Scientist: The target is TNF receptor superfamily member 11b: LNNTTCCQTLVILYEASLSWAFQQQAEQPTYQHRDPATSAFLTCNQCPPGTAVKRHCTADMPTECQPCPDRHFAENWHWGEKCQYCTSVCKERQLVKQQCNSTHDQLCECAPGFHLVIEFCIAHKACSPGYGVVFSPSPALCFLAVRGYQGF

The starting antibody Fv, numbered sequentially along each chain, is: VH: QVQLVESGGGSVQPGRSLRLSCEASGFTFSKGYMHWVRQPPGKGLEWVSSINKDGSTAAYADSVKGRFTISRDNARNSLYLQMNSLRLEDTAFYYCAKEKQEEGNYPGPFDYWGQGTLVTVSS VL: QSVLTQPPSASGTPGQRVTISCSGSSSNIGLDLVYWYQQLPGTAPKLLIYRVNKRASGVPDRFSGSRSGTSASLAISGLRSEDEADYYCAAHDLSLDGHVVFGTGTKVTVL

Colleague: All structures and effects on binding here are computed predictions, not measurements.

Scientist: Characterise the binding outcome of heavy-chain Y33G, in CDR-H1.

Colleague: The starting design, our template, has no reliable pose, so the tyrosine's contacts are unknown. Predicted binding is impaired. The mutant has no reliable pose either, leaving the reason open.

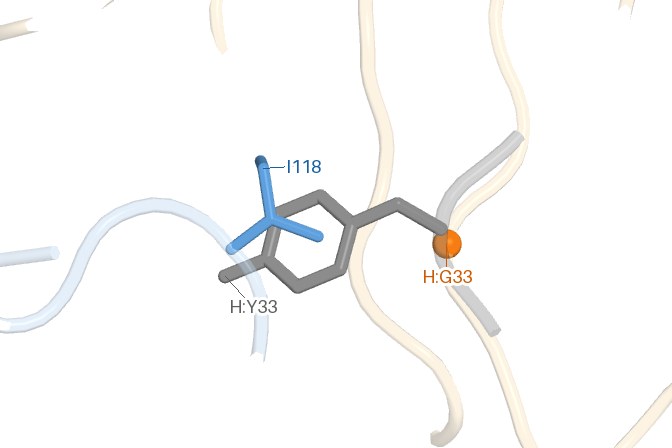
Heavy-chain Y33G near target I118, with the old binder overlaid on the new pose; old side chains are gray, new ones orange and target residues blue. In every panel, a dashed line is a polar contact in that particular model; the text counts only contacts that most of the models share.

Scientist: What's the likely effect of heavy-chain N52H + light-chain H92I?

Colleague: These lie in CDR-H2 and CDR-L3, with no known partners. Likely a loss in predicted binding. The pose stays uncertain, and neither replacement can be singled out.

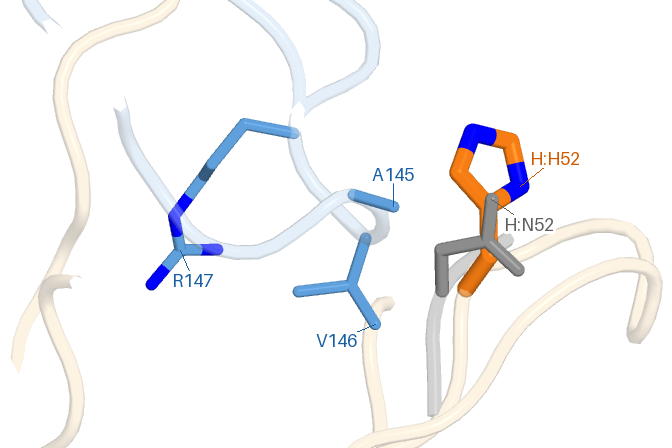
Heavy-chain N52H near target A145, V146 and R147, with the old binder overlaid on the new pose.

Scientist: Predict the outcome of heavy-chain E99N on complex formation.

Colleague: This CDR-H3 glutamate has no assignable contacts either. Complex formation is predicted to be disfavoured. A negative charge goes, but without a dependable pose I can't say whether that is why.

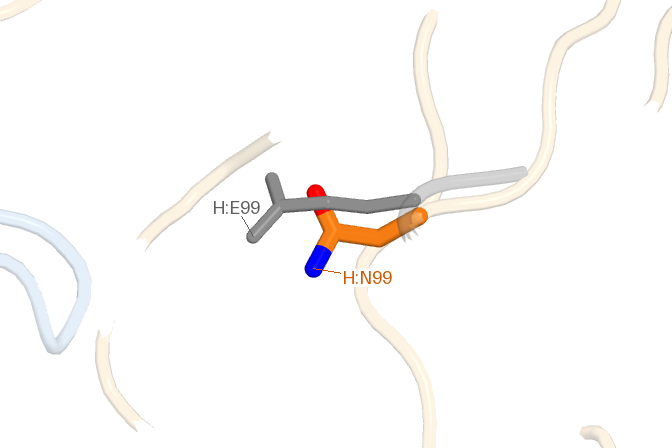
Heavy-chain E99N, with the old binder overlaid on the new pose and no target residue close enough to draw.

Scientist: How would you characterise heavy-chain Y106D?

Colleague: The tyrosine is also in CDR-H3, its partners unknown. Predicted binding is greatly improved, and this mutant becomes the template. A defined pose emerges, with the aspartate making a backbone hydrogen bond to target R71 and a hydrogen bond to target Q106. A short, polar side chain probably fits here better than a bulky ring.

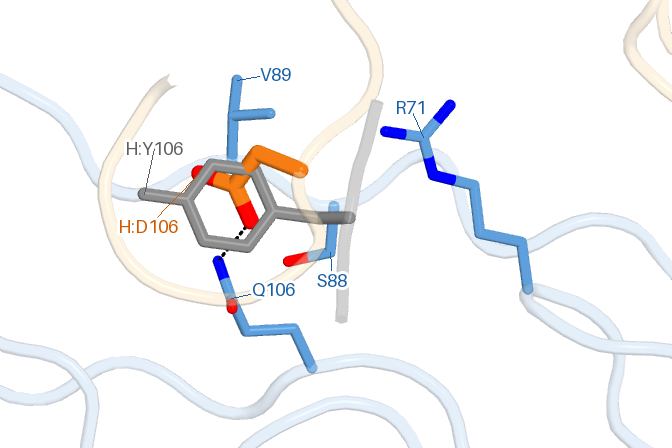
Heavy-chain Y106D with target R71, S88, V89 and Q106.

Scientist: What's the likely effect of heavy-chain Y33A?

Colleague: In the template, the tyrosine hydrogen-bonds to target D70 and rests against target R71. Likely a large loss in predicted binding. The antibody docks differently, with alanine against target E119. Alanine has neither hydroxyl nor ring, which presumably help anchor the template's pose.

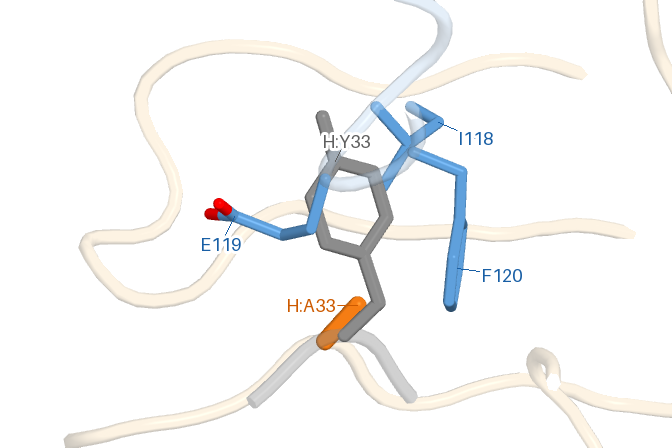
Heavy-chain Y33A near target I118, E119 and F120, with the old binder overlaid on the new pose.

Scientist: What do you predict for heavy-chain G104H?

Colleague: This CDR-H3 glycine only grazes target Q99. Complex formation is predicted to be favoured, so the template takes on the histidine. It lies against target V96 and Q99 and hydrogen-bonds to the latter. Its ring seems to fill unused space while offering a polar partner to the glutamine.

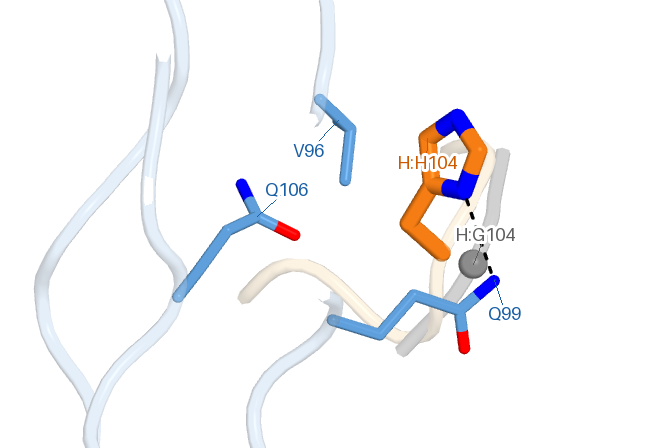
Heavy-chain G104H with target V96, Q99 and Q106.

Scientist: Characterise the outcome of heavy-chain A58T.

Colleague: The alanine, in CDR-H2, makes no lasting contact with the target. Predicted binding is essentially unchanged. Threonine makes none either, which probably explains the indifference, and the template keeps alanine.

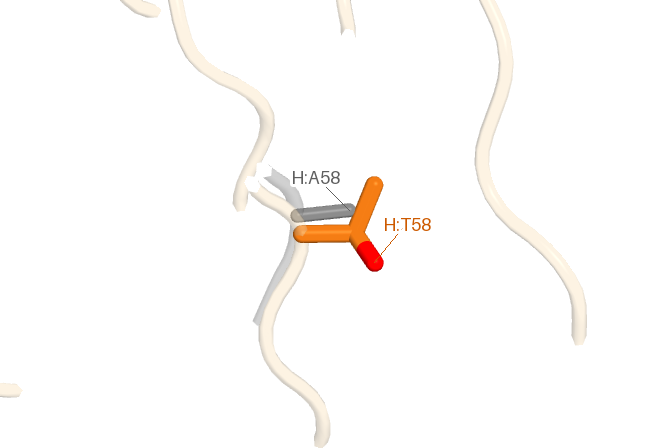
Heavy-chain A58T, with no target residue close enough to draw.

Scientist: What's likely with heavy-chain H104Y + light-chain L33Y?

Colleague: The histidine contacts target V96 and hydrogen-bonds to Q99, while the CDR-L1 leucine sits against target T87 and V89. Likely a large loss in predicted binding. Both tyrosines keep those neighbours, but the bond to Q99 disappears. Heavy-chain D106 also loses its packing against target V89, and light-chain R51 its hydrogen bond to the target C90 backbone. The larger rings may push the surfaces apart, though I can't apportion the blame.

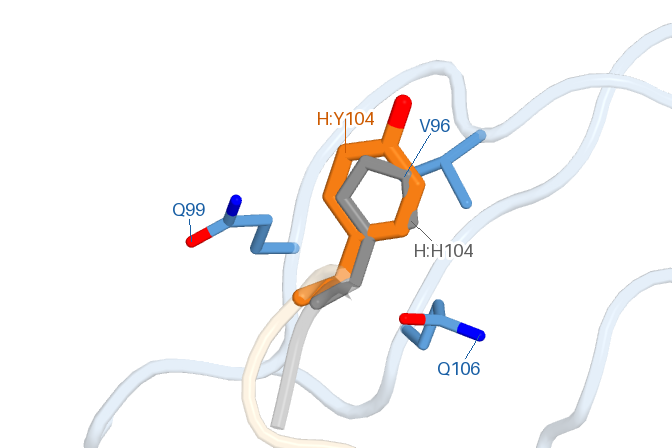
Heavy-chain H104Y with target V96, Q99 and Q106.

Scientist: Predict how heavy-chain Y33F + N105L affects complex formation.

Colleague: Both old residues hydrogen-bond to target D70. The tyrosine also leans on target R71, with which the CDR-H3 asparagine shares a backbone hydrogen bond. Complex formation is predicted to be strongly disfavoured, and no reliable pose remains. Neither new side chain can donate a hydrogen bond, so D70 plausibly loses two partners at once.

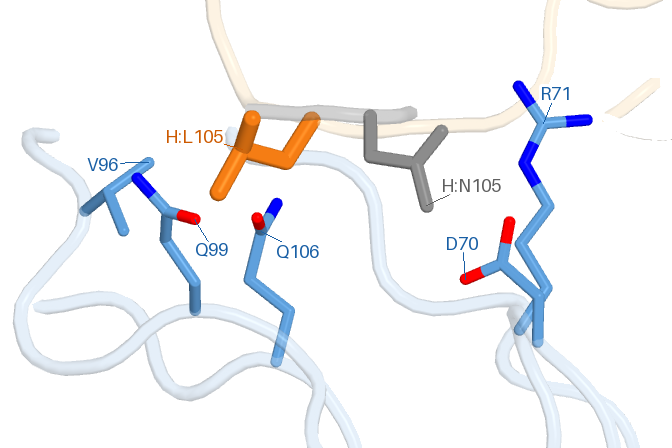
Heavy-chain N105L, overlaid on the earlier pose, with target D70, R71, V96, Q99 and Q106.

Scientist: Characterise heavy-chain E99D + N105E.

Colleague: The glutamate forms a salt bridge with target R71, and the asparagine bonds to target D70 and R71. Predicted binding is severely impaired, with no trustworthy pose. The shorter aspartate may fall short of R71, and the new glutamate may repel D70. Either could be responsible.

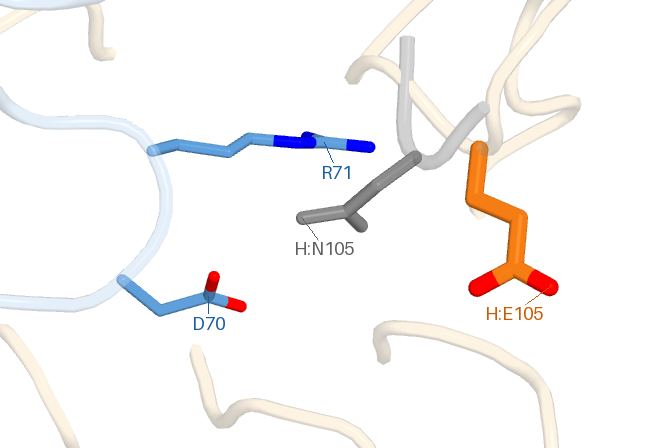
Heavy-chain N105E, overlaid on the earlier pose, with target D70 and R71.

Scientist: What's the likely effect of heavy-chain D106G + light-chain L33G?

Colleague: The aspartate bonds to target R71 and Q106 and touches target V89; the leucine covers target T87 and V89. Likely a large loss in predicted binding. The pose becomes uncertain. Two glycines would remove packing around V89 and could loosen both loops, though their separate effects are unknown.

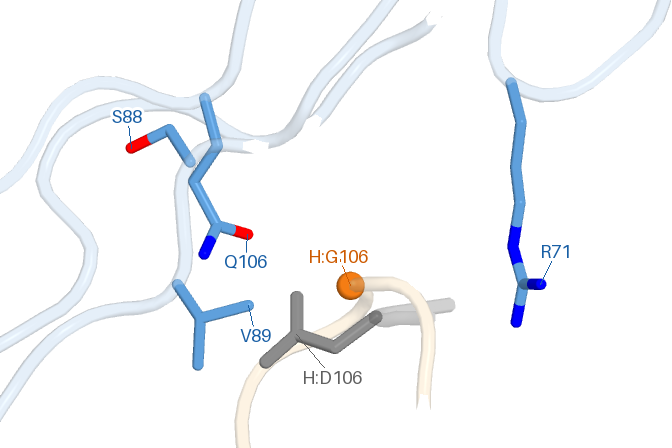
Heavy-chain D106G, overlaid on the earlier pose, with target R71, S88, V89 and Q106.

Scientist: Predict the outcome of light-chain L94S.

Colleague: This CDR-L3 leucine rests on target Y85 and T87. The replacement is predicted to leave complex formation about the same, so the template stands. Serine only brushes those residues, and light-chain L33 loses contact with target T87. Apparently this packing contributes little.

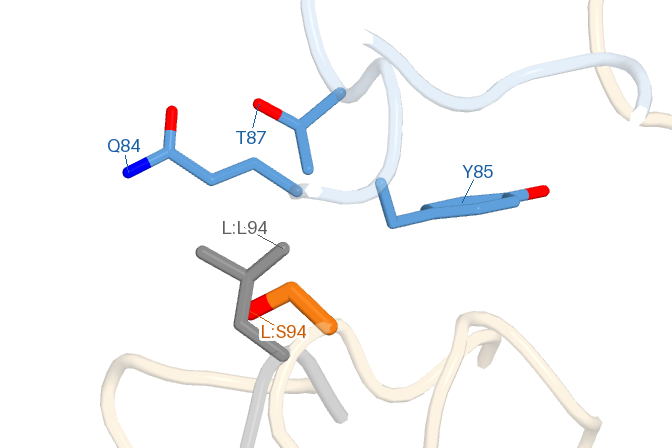
Light-chain L94S with target Q84, Y85 and T87.

Scientist: How would you characterise heavy-chain F110L + light-chain L94S?

Colleague: The CDR-H3 phenylalanine has no steady hold on the target, and the light-chain leucine again starts against target Y85 and T87. Predicted binding is improved, and both replacements enter the template. Serine still only skims those residues, and heavy-chain L110 gains no lasting contact. Since L94S alone is neutral, F110L seems to make the difference, at least alongside it. The contacts don't explain why; it might adjust how the loop sits.

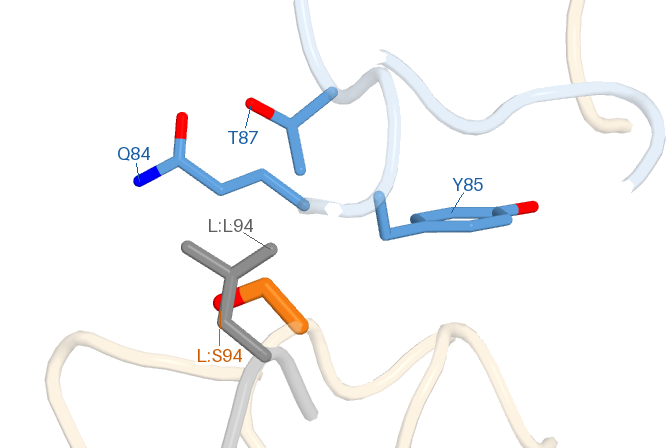
Light-chain L94S with target Q84, Y85 and T87.

Scientist: What's likely with heavy-chain P107L + light-chain D97N?

Colleague: The CDR-H3 proline nestles against target R71 and Y85. The CDR-L3 aspartate lies against target K82, forms a salt bridge with it, and makes a backbone hydrogen bond to target H72. Likely a large loss in predicted binding, with no dependable pose. Leucine gives up proline's rigidity and asparagine gives up the charge; either or both may matter.

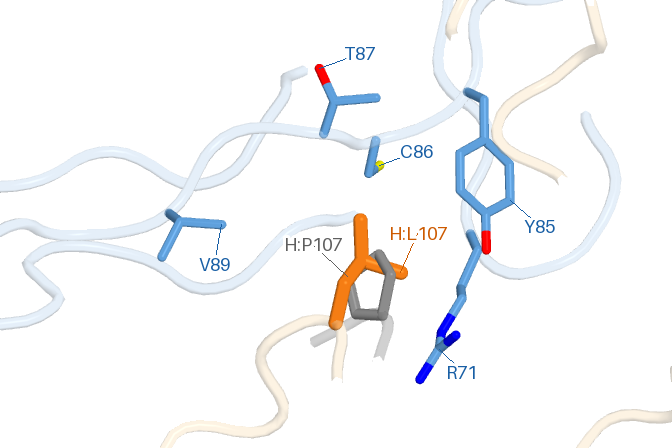
Heavy-chain P107L with target R71, Y85, C86, T87 and V89.

Scientist: Predict the effect of heavy-chain N52K + N105R on complex formation.

Colleague: Both asparagines hydrogen-bond to target D70; N52 also packs against it, and N105 has its backbone bond to target R71. Complex formation is predicted to be strongly disfavoured. The lysine gains a salt bridge with D70, but the arginine leaves D70 and R71 for a hydrogen bond to target Q99. Heavy-chain T57 also loses its contacts with target P69 and D70, including a hydrogen bond. Together, these long side chains seem to disrupt more than one salt bridge can repay.

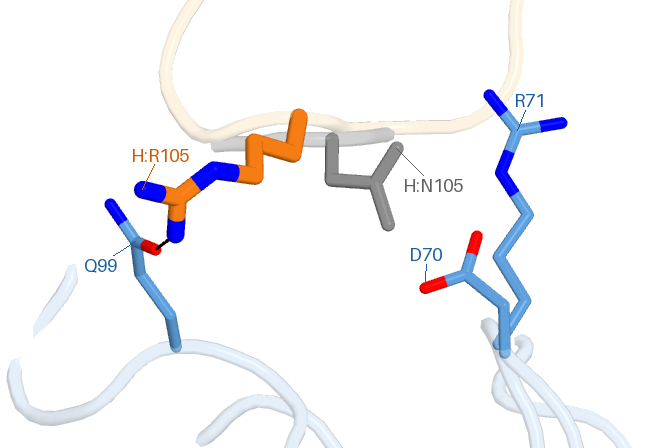
Heavy-chain N105R with target D70, R71 and Q99.

Scientist: Characterise the outcome of light-chain D97S.

Colleague: That is the aspartate paired with target K82 and bonded to target H72. Predicted binding is severely impaired, and the pose can no longer be trusted. This replacement stands alone, so the position itself matters. Serine, like the earlier asparagine, is uncharged, which suggests that the salt bridge is important.

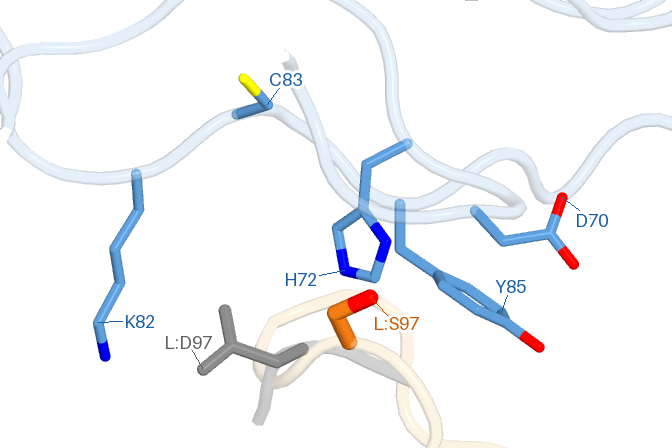
Light-chain D97S, overlaid on the earlier pose, with target D70, H72, K82, C83 and Y85.

Scientist: What's the likely effect of heavy-chain E99S + light-chain D32R?

Colleague: The glutamate pairs with target R71, while the CDR-L1 aspartate only grazes target V89 and K91. Likely a large loss in predicted binding, without a reliable pose. Serine cannot keep the salt bridge, and arginine may repel K91, but I can't separate the two.

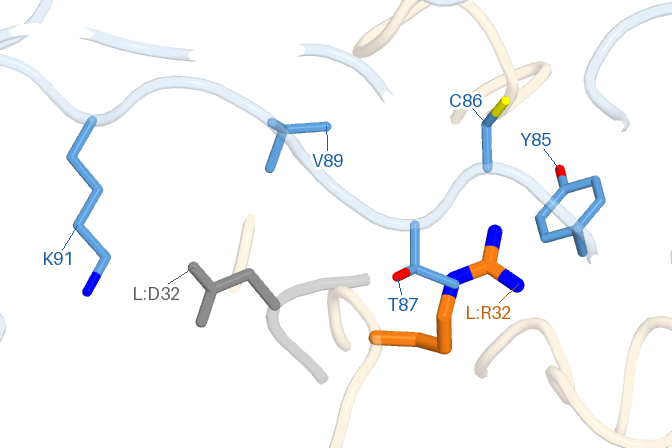
Light-chain D32R, overlaid on the earlier pose, with target Y85, C86, T87, V89 and K91.

Scientist: Which design is best overall?

Colleague: The one carrying heavy-chain G104H + Y106D + F110L and light-chain L94S. It is predicted to bind far better than the start, with moderate confidence in the interface. Its sequence is: VH: QVQLVESGGGSVQPGRSLRLSCEASGFTFSKGYMHWVRQPPGKGLEWVSSINKDGSTAAYADSVKGRFTISRDNARNSLYLQMNSLRLEDTAFYYCAKEKQEEHNDPGPLDYWGQGTLVTVSS VL: QSVLTQPPSASGTPGQRVTISCSGSSSNIGLDLVYWYQQLPGTAPKLLIYRVNKRASGVPDRFSGSRSGTSASLAISGLRSEDEADYYCAAHDSSLDGHVVFGTGTKVTVL

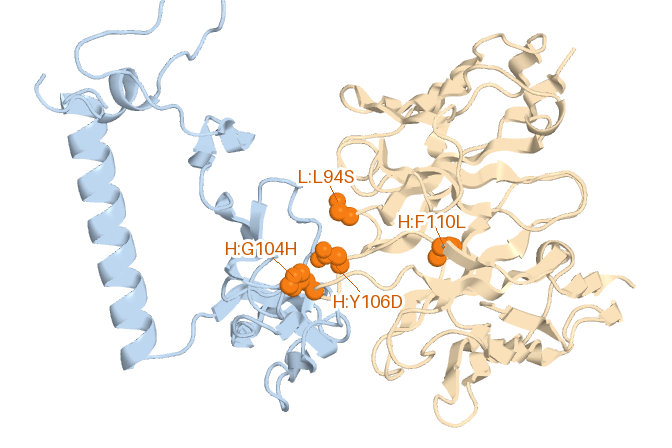
The whole final complex, with the target pale blue, the binder pale orange and side chains that differ from the start as orange spheres.

Scientist: What does this target want from a binder?

Colleague: The predictions favour a polar network on a surface made mostly of loops. Target D70 takes neutral hydrogen-bond donors from heavy-chain Y33, N52 and N105, with T57 bonding to its backbone. Target R71 and K82 take acidic partners, heavy-chain E99 and light-chain D97 respectively. CDR-H3 does best with a short aspartate at 106, reaching target Q106, and a histidine at 104, meeting target V96 and Q99.

Packing completes the modelled interface: heavy-chain P107 against target R71 and Y85, light-chain L31 against target T87, and light-chain L33 and R51 against target V89, with R51 also bonding to the target C90 backbone. Away from steady contact, leucine appears preferable to phenylalanine at heavy-chain 110, while heavy-chain 58 and light-chain 94 tolerate the replacements tried.

The predictions argue against shrinking heavy-chain Y33 or removing the charge at light-chain D97. With less certainty, since those replacements come in pairs, they also discourage shortening or neutralising heavy-chain E99, placing hydrophobic or long charged side chains around target D70, and putting tyrosine or glycine at light-chain 33.